Reshaping a minibinder against a LysR family regulator

A serine flanked by two lysines sits at the heart of this site on a LysR family transcriptional regulator from Gammaproteobacteria. Nearby lie a hydrophobic patch and an arginine-bearing loop.

The target sequence: MKTDLNDLYYFVKVVQHGGFASASREIDIPKSKLSRRILLLEERLGVRLINRNTRQFDVTELGREYYHQCQNMILGAEAAQQVIERNQAEPCGAV

The starting minibinder, 83 residues long: GEQKKLLKEALEKIKKNPEKMAEKAYESVKGDDEDDDPIVKLIKKIYYSFKKGKKKLAKKYIKKLEKLAYKDPQFFLYLFIYD

A model of the two together, with the target as the first chain:
Amino acid sequence: MKTDLNDLYYFVKVVQHGGFASASREIDIPKSKLSRRILLLEERLGVRLINRNTRQFDVTELGREYYHQCQNMILGAEAAQQVIERNQAEPCGAV
Amino acid sequence: GEQKKLLKEALEKIKKNPEKMAEKAYESVKGDDEDDDPIVKLIKKIYYSFKKGKKKLAKKYIKKLEKLAYKDPQFFLYLFIYD
Repeated sequence: MKTDLNDLYYFVKVVQHGGFASASREIDIPKSKLSRRILLLEERLGVRLINRNTRQFDVTELGREYYHQCQNMILGAEAAQQVIERNQAEPCGAV
Repeated sequence: GEQKKLLKEALEKIKKNPEKMAEKAYESVKGDDEDDDPIVKLIKKIYYSFKKGKKKLAKKYIKKLEKLAYKDPQFFLYLFIYD
């Protein structure tokens, strides 16, 4: 896999929250960084994931399909992290 | 097309009220550590120039920003027009 997984995460969050400004506030990443990273992702993929010619936030059909696949990956990473956090919160003296 | 129209509209808004537009654009770049991005860098310079009362310097940076807007229109529009 050659794509930076952080760019997939940024894309998922932007789609999930319906815009760059909303995602920026939610994950505390500057809107300029989100915008730049997603533009570079699209350039690397050779496709448009987000529509360019509208003032409103709008995802392309291909972008929506890509989002669903990327979302599954991110959920898996979050689930993996949750396993660690549960074990840290539940100390066991036996082992 | 539509991109060119939106670009001219954004630049006209900056001409009308450059200090307010700089404050708004700064919120989009505040905390961005990409010091090598020329558009991000110029927005910060414009913002701080106005805060120091250096209006001639701010206008000089705005002219540079206008040139870059035509070179990187999608990123510029995400900062000034698009959500």

That serine is target S32, which the binder meets with its second and fifth helices, while its first helix reaches target R55. Each candidate is compared with the current lead, and its replacements carry forward only if it takes the lead. All structures and outcomes here are computed, and none has been confirmed by experiment.

The first candidate is L6F/S28W. Binder L6, in helix 1, rests against target R55, while S28, in helix 2, touches target K31 and hydrogen bonds with S32. The pair is computed to be favorable and becomes the current lead. F6 spreads across target N53, T54 and R55, and W28 adds a backbone hydrogen bond with target K31. The larger rings probably cover more surface, though neither can be credited alone.

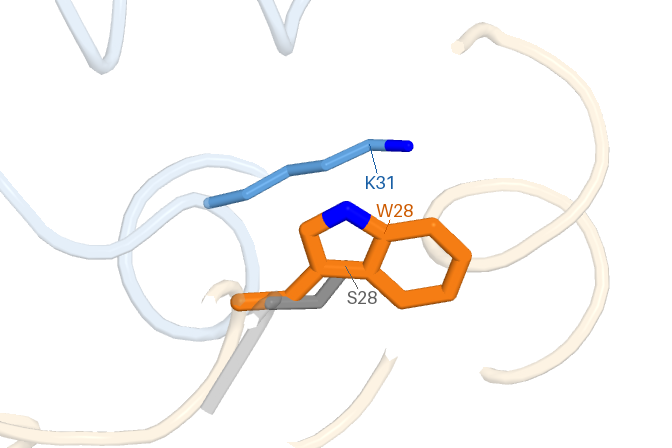
S28W beside target K31, with the old side chain gray, the new one orange and the target blue. The close-ups each come from a single predicted structure, whose polar contacts are dashed; the discussion ignores those that don't recur across predictions.

Next comes F75W/D83A. Binder F75, in helix 5, lies against target S32, S35 and R36, and the terminal D83 grazes target A21 and K31. The computed effect is strongly unfavorable, with no reliable placement of the binder. Tryptophan may be too bulky here, or the lost acid may matter.

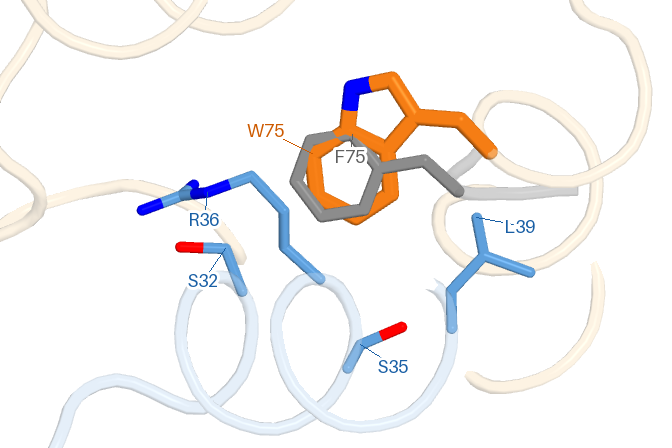
F75W with target S32, S35, R36 and L39.

Y78L replaces a helix 5 tyrosine that contacts target F20, S35, L39 and I50 and hydrogen bonds to E42 and R52. It is computed to be favorable and joins the lead. Leucine gives up those hydrogen bonds but still touches target F20, S35, L39 and R52. A compact nonpolar side chain seems to suit this largely hydrophobic patch better.

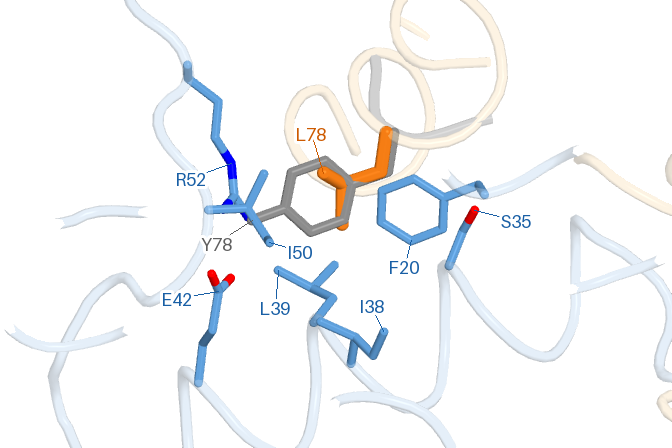
Y78L among target F20, S35, L39, E42, I50 and R52.

W28K changes the binder tryptophan that leans on target K31 and bonds through its backbone to K31 and S32. This replacement is computed to be strongly unfavorable, and the complex becomes uncertain. Lysine removes a broad ring and brings positive charge beside a target lysine, both plausible costs.

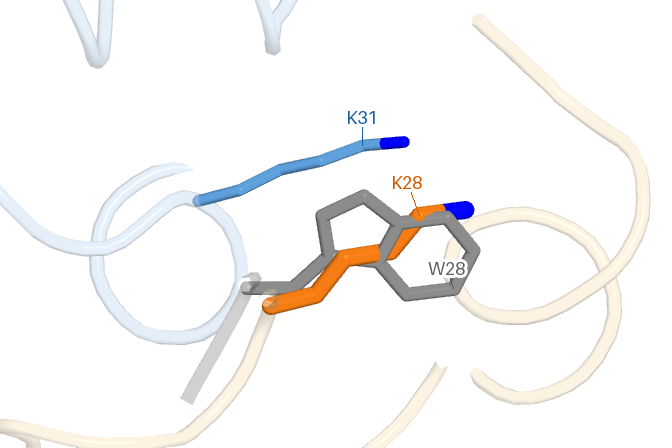
W28K next to target K31.

In V29R/L79V, both original residues touch target S32, from helices 2 and 5 respectively, and L79 also contacts target K31. The prediction is strongly unfavorable. V79 reaches target S32 and S35, but R29 only brushes S32, and binder W28 and D32 lose their hydrogen bonds to it. A long, positive arginine may unsettle this close fit.

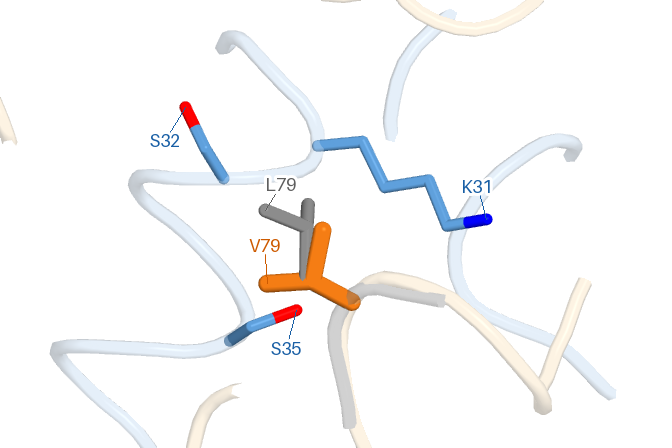
L79V with target K31, S32 and S35.

D32L/D83S removes two binder acids. D32, in a loop, touches target P30 and hydrogen bonds to S32 and the K33 backbone. D83 bonds to the backbone of target F20 and forms a salt bridge with K31. Together they are computed to be strongly unfavorable, leaving no dependable binding arrangement. Losing negative charge against so basic a surface is a likely cause.

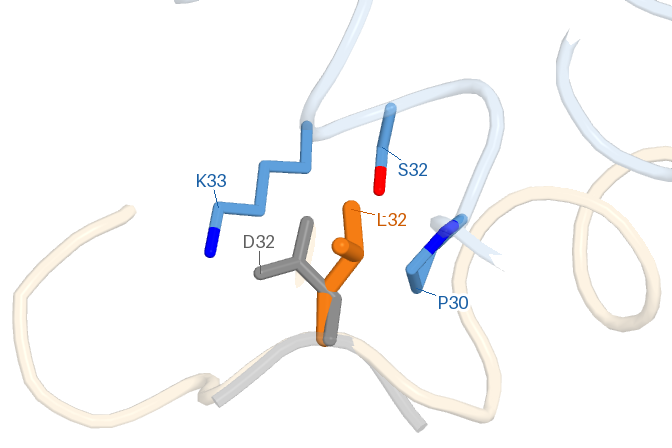
D32L laid onto the earlier design's pose, near target P30, S32 and K33.

F6L/Q74D restores the starting residue at binder position 6, opposite target N53, T54 and R55, and replaces a helix 5 glutamine that touches target L39 and R48 and hydrogen bonds to R52. The computed result is unfavorable. L6 keeps the same partners and D74 gains salt bridges to target R48 and R52, but binder D72 loses its bridge to target R36 and binder L78 leaves target L39. The new charge pairs may come at the expense of the surrounding fit.

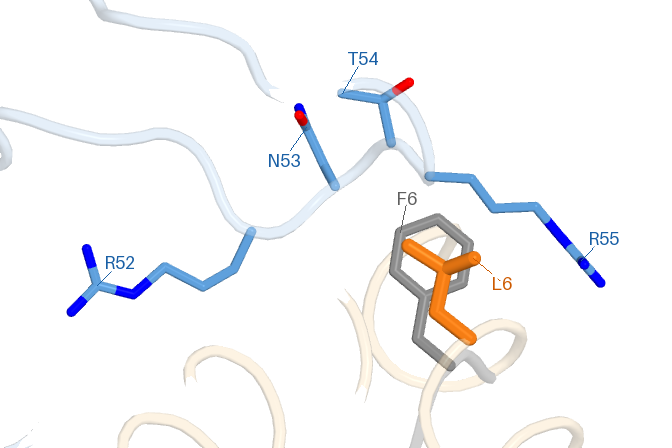
F6L beside target R52, N53, T54 and R55.

D37K/L79S alters a binder loop aspartate paired with target R36 and the leucine lying against target K31 and S32. It is computed to be strongly unfavorable, and no convincing complex emerges. Charge repulsion and lost packing could each contribute.

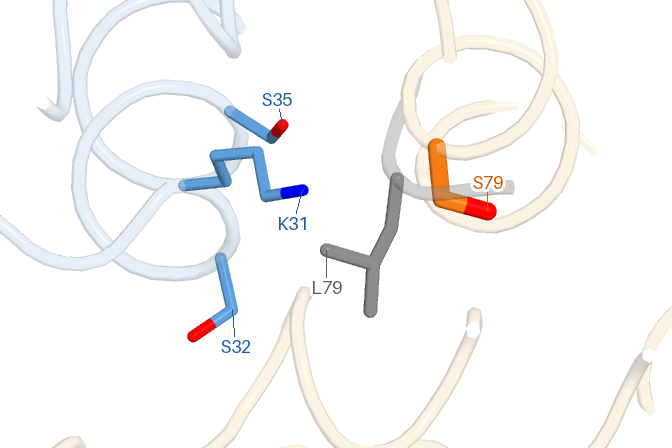
L79S with target K31, S32 and S35.

E9F exchanges the helix 1 glutamate that forms a salt bridge with target R55. The effect is predicted to be strongly unfavorable. Losing the bridge may hurt when nothing compensates for it, but the binder's position is too uncertain to show what phenylalanine does.

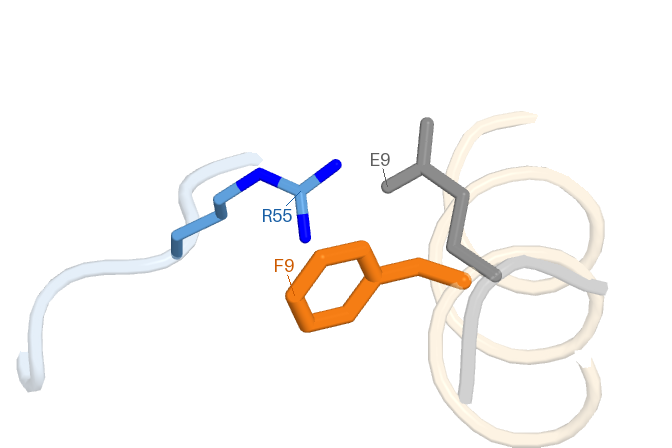
E9F laid onto the earlier design's pose, beside target R55.

L78W/L79Y enlarges two neighboring binder leucines, the first facing target F20, S35, L39 and R52, the second K31 and S32. This candidate is computed to be strongly unfavorable and cannot be placed with confidence. Two large rings probably crowd the face of helix 5.

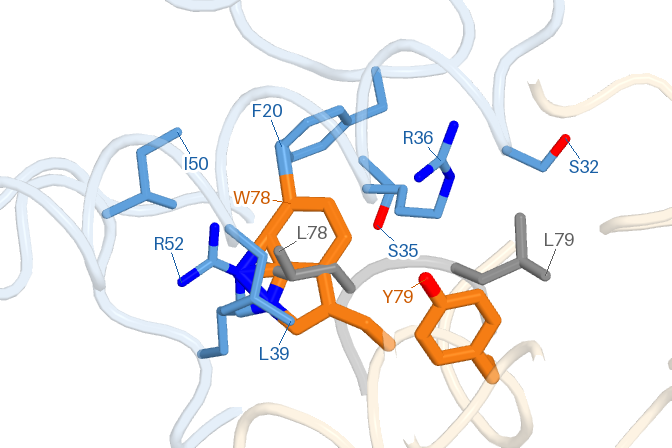
L78W/L79Y among target F20, S32, S35, R36, L39, I50 and R52.

Q3R replaces a helix 1 glutamine resting on target R52. The computed outcome is strongly unfavorable, with no trustworthy pose. Repulsion between the two arginines is a reasonable guess.

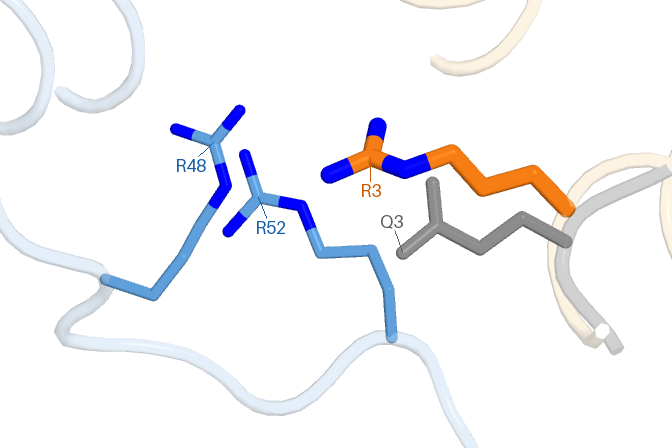
Q3R laid onto the earlier design's pose, near target R48 and R52.

V29R/G31M changes the binder valine against target S32 and a loop glycine that skims target P30. The pair is computed to be strongly unfavorable. M31 hardly engages P30, R29 finds no steady partner, and binder W28 and D32 again lose their hydrogen bonds to target S32. Seeing the same loss in both V29R candidates casts suspicion on the arginine.

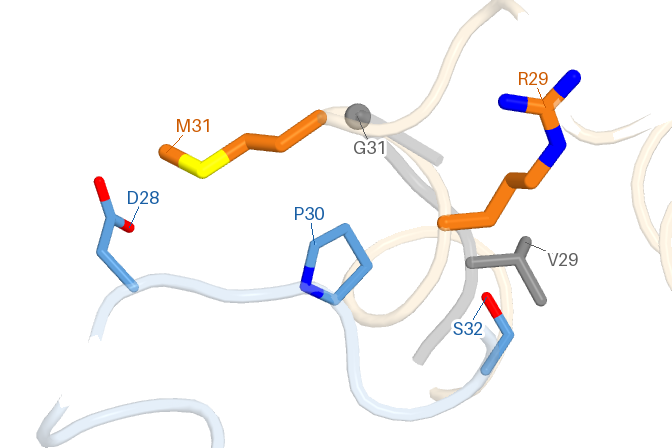
V29R/G31M with target D28, P30 and S32.

Q3D/W28E puts acids where the binder's glutamine meets target R52 and its tryptophan meets K31 and S32. Strongly unfavorable is the computed verdict. D3 and E28 make only glancing contacts, despite the positive charges nearby. Since neither charge has fared well at position 28, the ring's packing probably matters more than charge pairing.

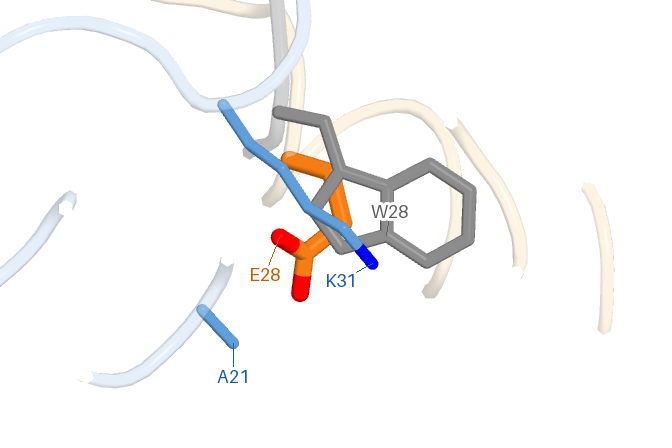
W28E near target A21 and K31.

E9W/I81M replaces the binder glutamate bridged to target R55 and an isoleucine in the binder's tail that scarcely reaches the same arginine. The combination is computed to be favorable and becomes the current lead. W9 lies against R55, while M81 contacts target I50 and F57 and makes a backbone hydrogen bond to K31. Flexible methionine appears to reach hydrophobic surface that isoleucine missed. Tryptophan may cover the arginine better than phenylalanine could, or M81 may offset a cost at position 9.

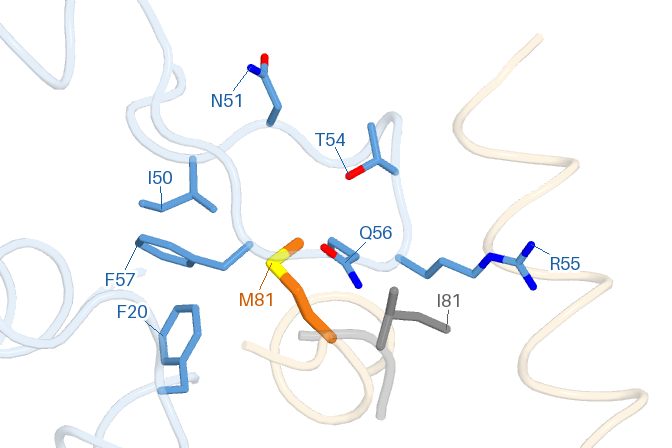
I81M with target F20, I50, R55 and F57.

M81S shortens the binder side chain now touching target I50 and F57. It is computed to be unfavorable. Serine keeps the backbone bond to target K31 but loses both hydrophobic contacts, suggesting that methionine's side chain contributes in its own right.

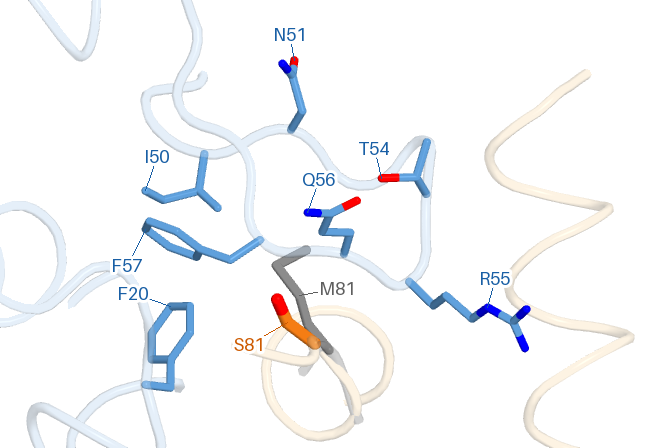
M81S with target F20, I50, R55 and F57.

L79A/Y82F trims the binder leucine against target K31 and S32 and removes the hydroxyl from a tail tyrosine, which touches target R55 and Q56 and pairs with the backbone of R55 and F57. The prediction is strongly unfavorable, with the binding geometry unresolved. Those backbone bonds need no hydroxyl, so lost leucine packing is the likelier cause, though it is not tested alone.

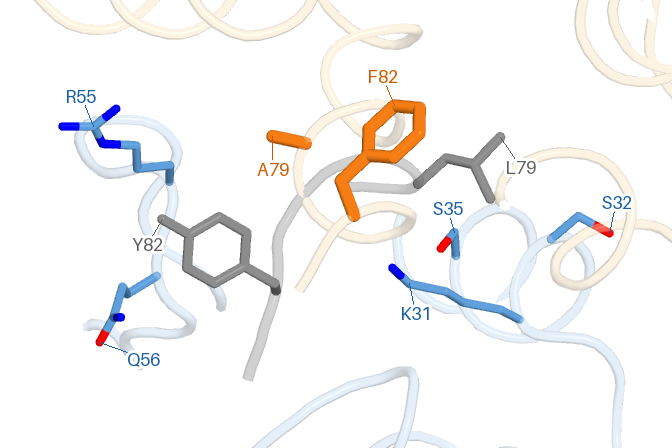
L79A/Y82F laid onto the earlier design's pose, with target K31, S32, S35, R55 and Q56.

W9D/M81T changes the binder tryptophan on target R55 and the methionine on target I50 and F57. The two are computed to be unfavorable together. D9 makes no lasting contact, and T81 retains F57 but loses I50. Both side chains may simply be too short.

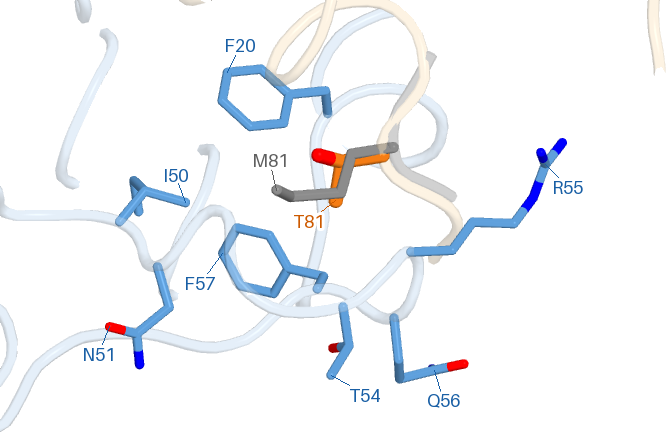
M81T with target F20, I50, R55 and F57.

D32T/L79F replaces the binder aspartate that now touches target P30 and K33, hydrogen bonds to S32 and pairs with R36, along with the leucine on target K31 and S32. The computed effect is strongly unfavorable. T32 keeps only the P30 contact, and F79 retains its backbone bond to K31 but packs against S32 alone. The aspartate's lost polar contacts offer one explanation, and a poorly fitting ring another.

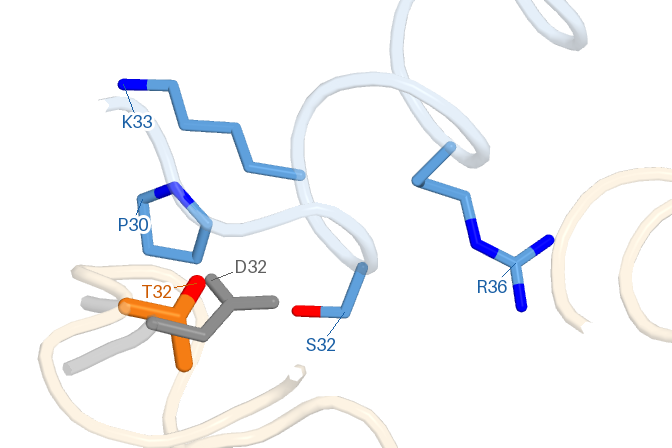
D32T with target P30, S32, K33 and R36.

The best design overall carries L6F/E9W/S28W/Y78L/I81M. It is computed to be far more favorable than the start, and its interface is predicted with confidence.

Its sequence: GEQKKFLKWALEKIKKNPEKMAEKAYEWVKGDDEDDDPIVKLIKKIYYSFKKGKKKLAKKYIKKLEKLAYKDPQFFLLLFMYD

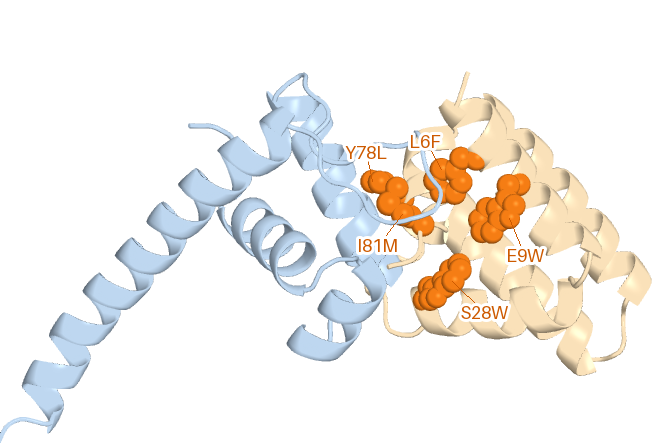
The final complex, with the target pale blue, the binder pale orange and side chains that differ from the start as orange spheres.

The predictions favor a binder that meets this target's hydrophobic surface with side chains of well-matched size: leucine at 78 against target F20, L39 and I50, and methionine at 81 reaching target I50 and F57. Around target K31 and S32, they favor binder W28, V29, F75 and L79, with aspartate at 32 supplying a hydrogen bond and a salt bridge. Along the target's loop, binder F6 and W9 cover R55, binder Y82 pairs with the backbone, and neutral glutamines at 3 and 74 meet R52. Many of these preferences come from paired replacements, so the evidence is most direct at binder positions 3, 28, 78 and 81.

The predictions disfavor adding positive charge opposite this basic site, enlarging the contact residues of helix 5, shrinking binder position 79 or 81, and placing phenylalanine at 9. Added acids bring no automatic gain either. The favored designs combine close packing with intact hydrogen bonds to target S32.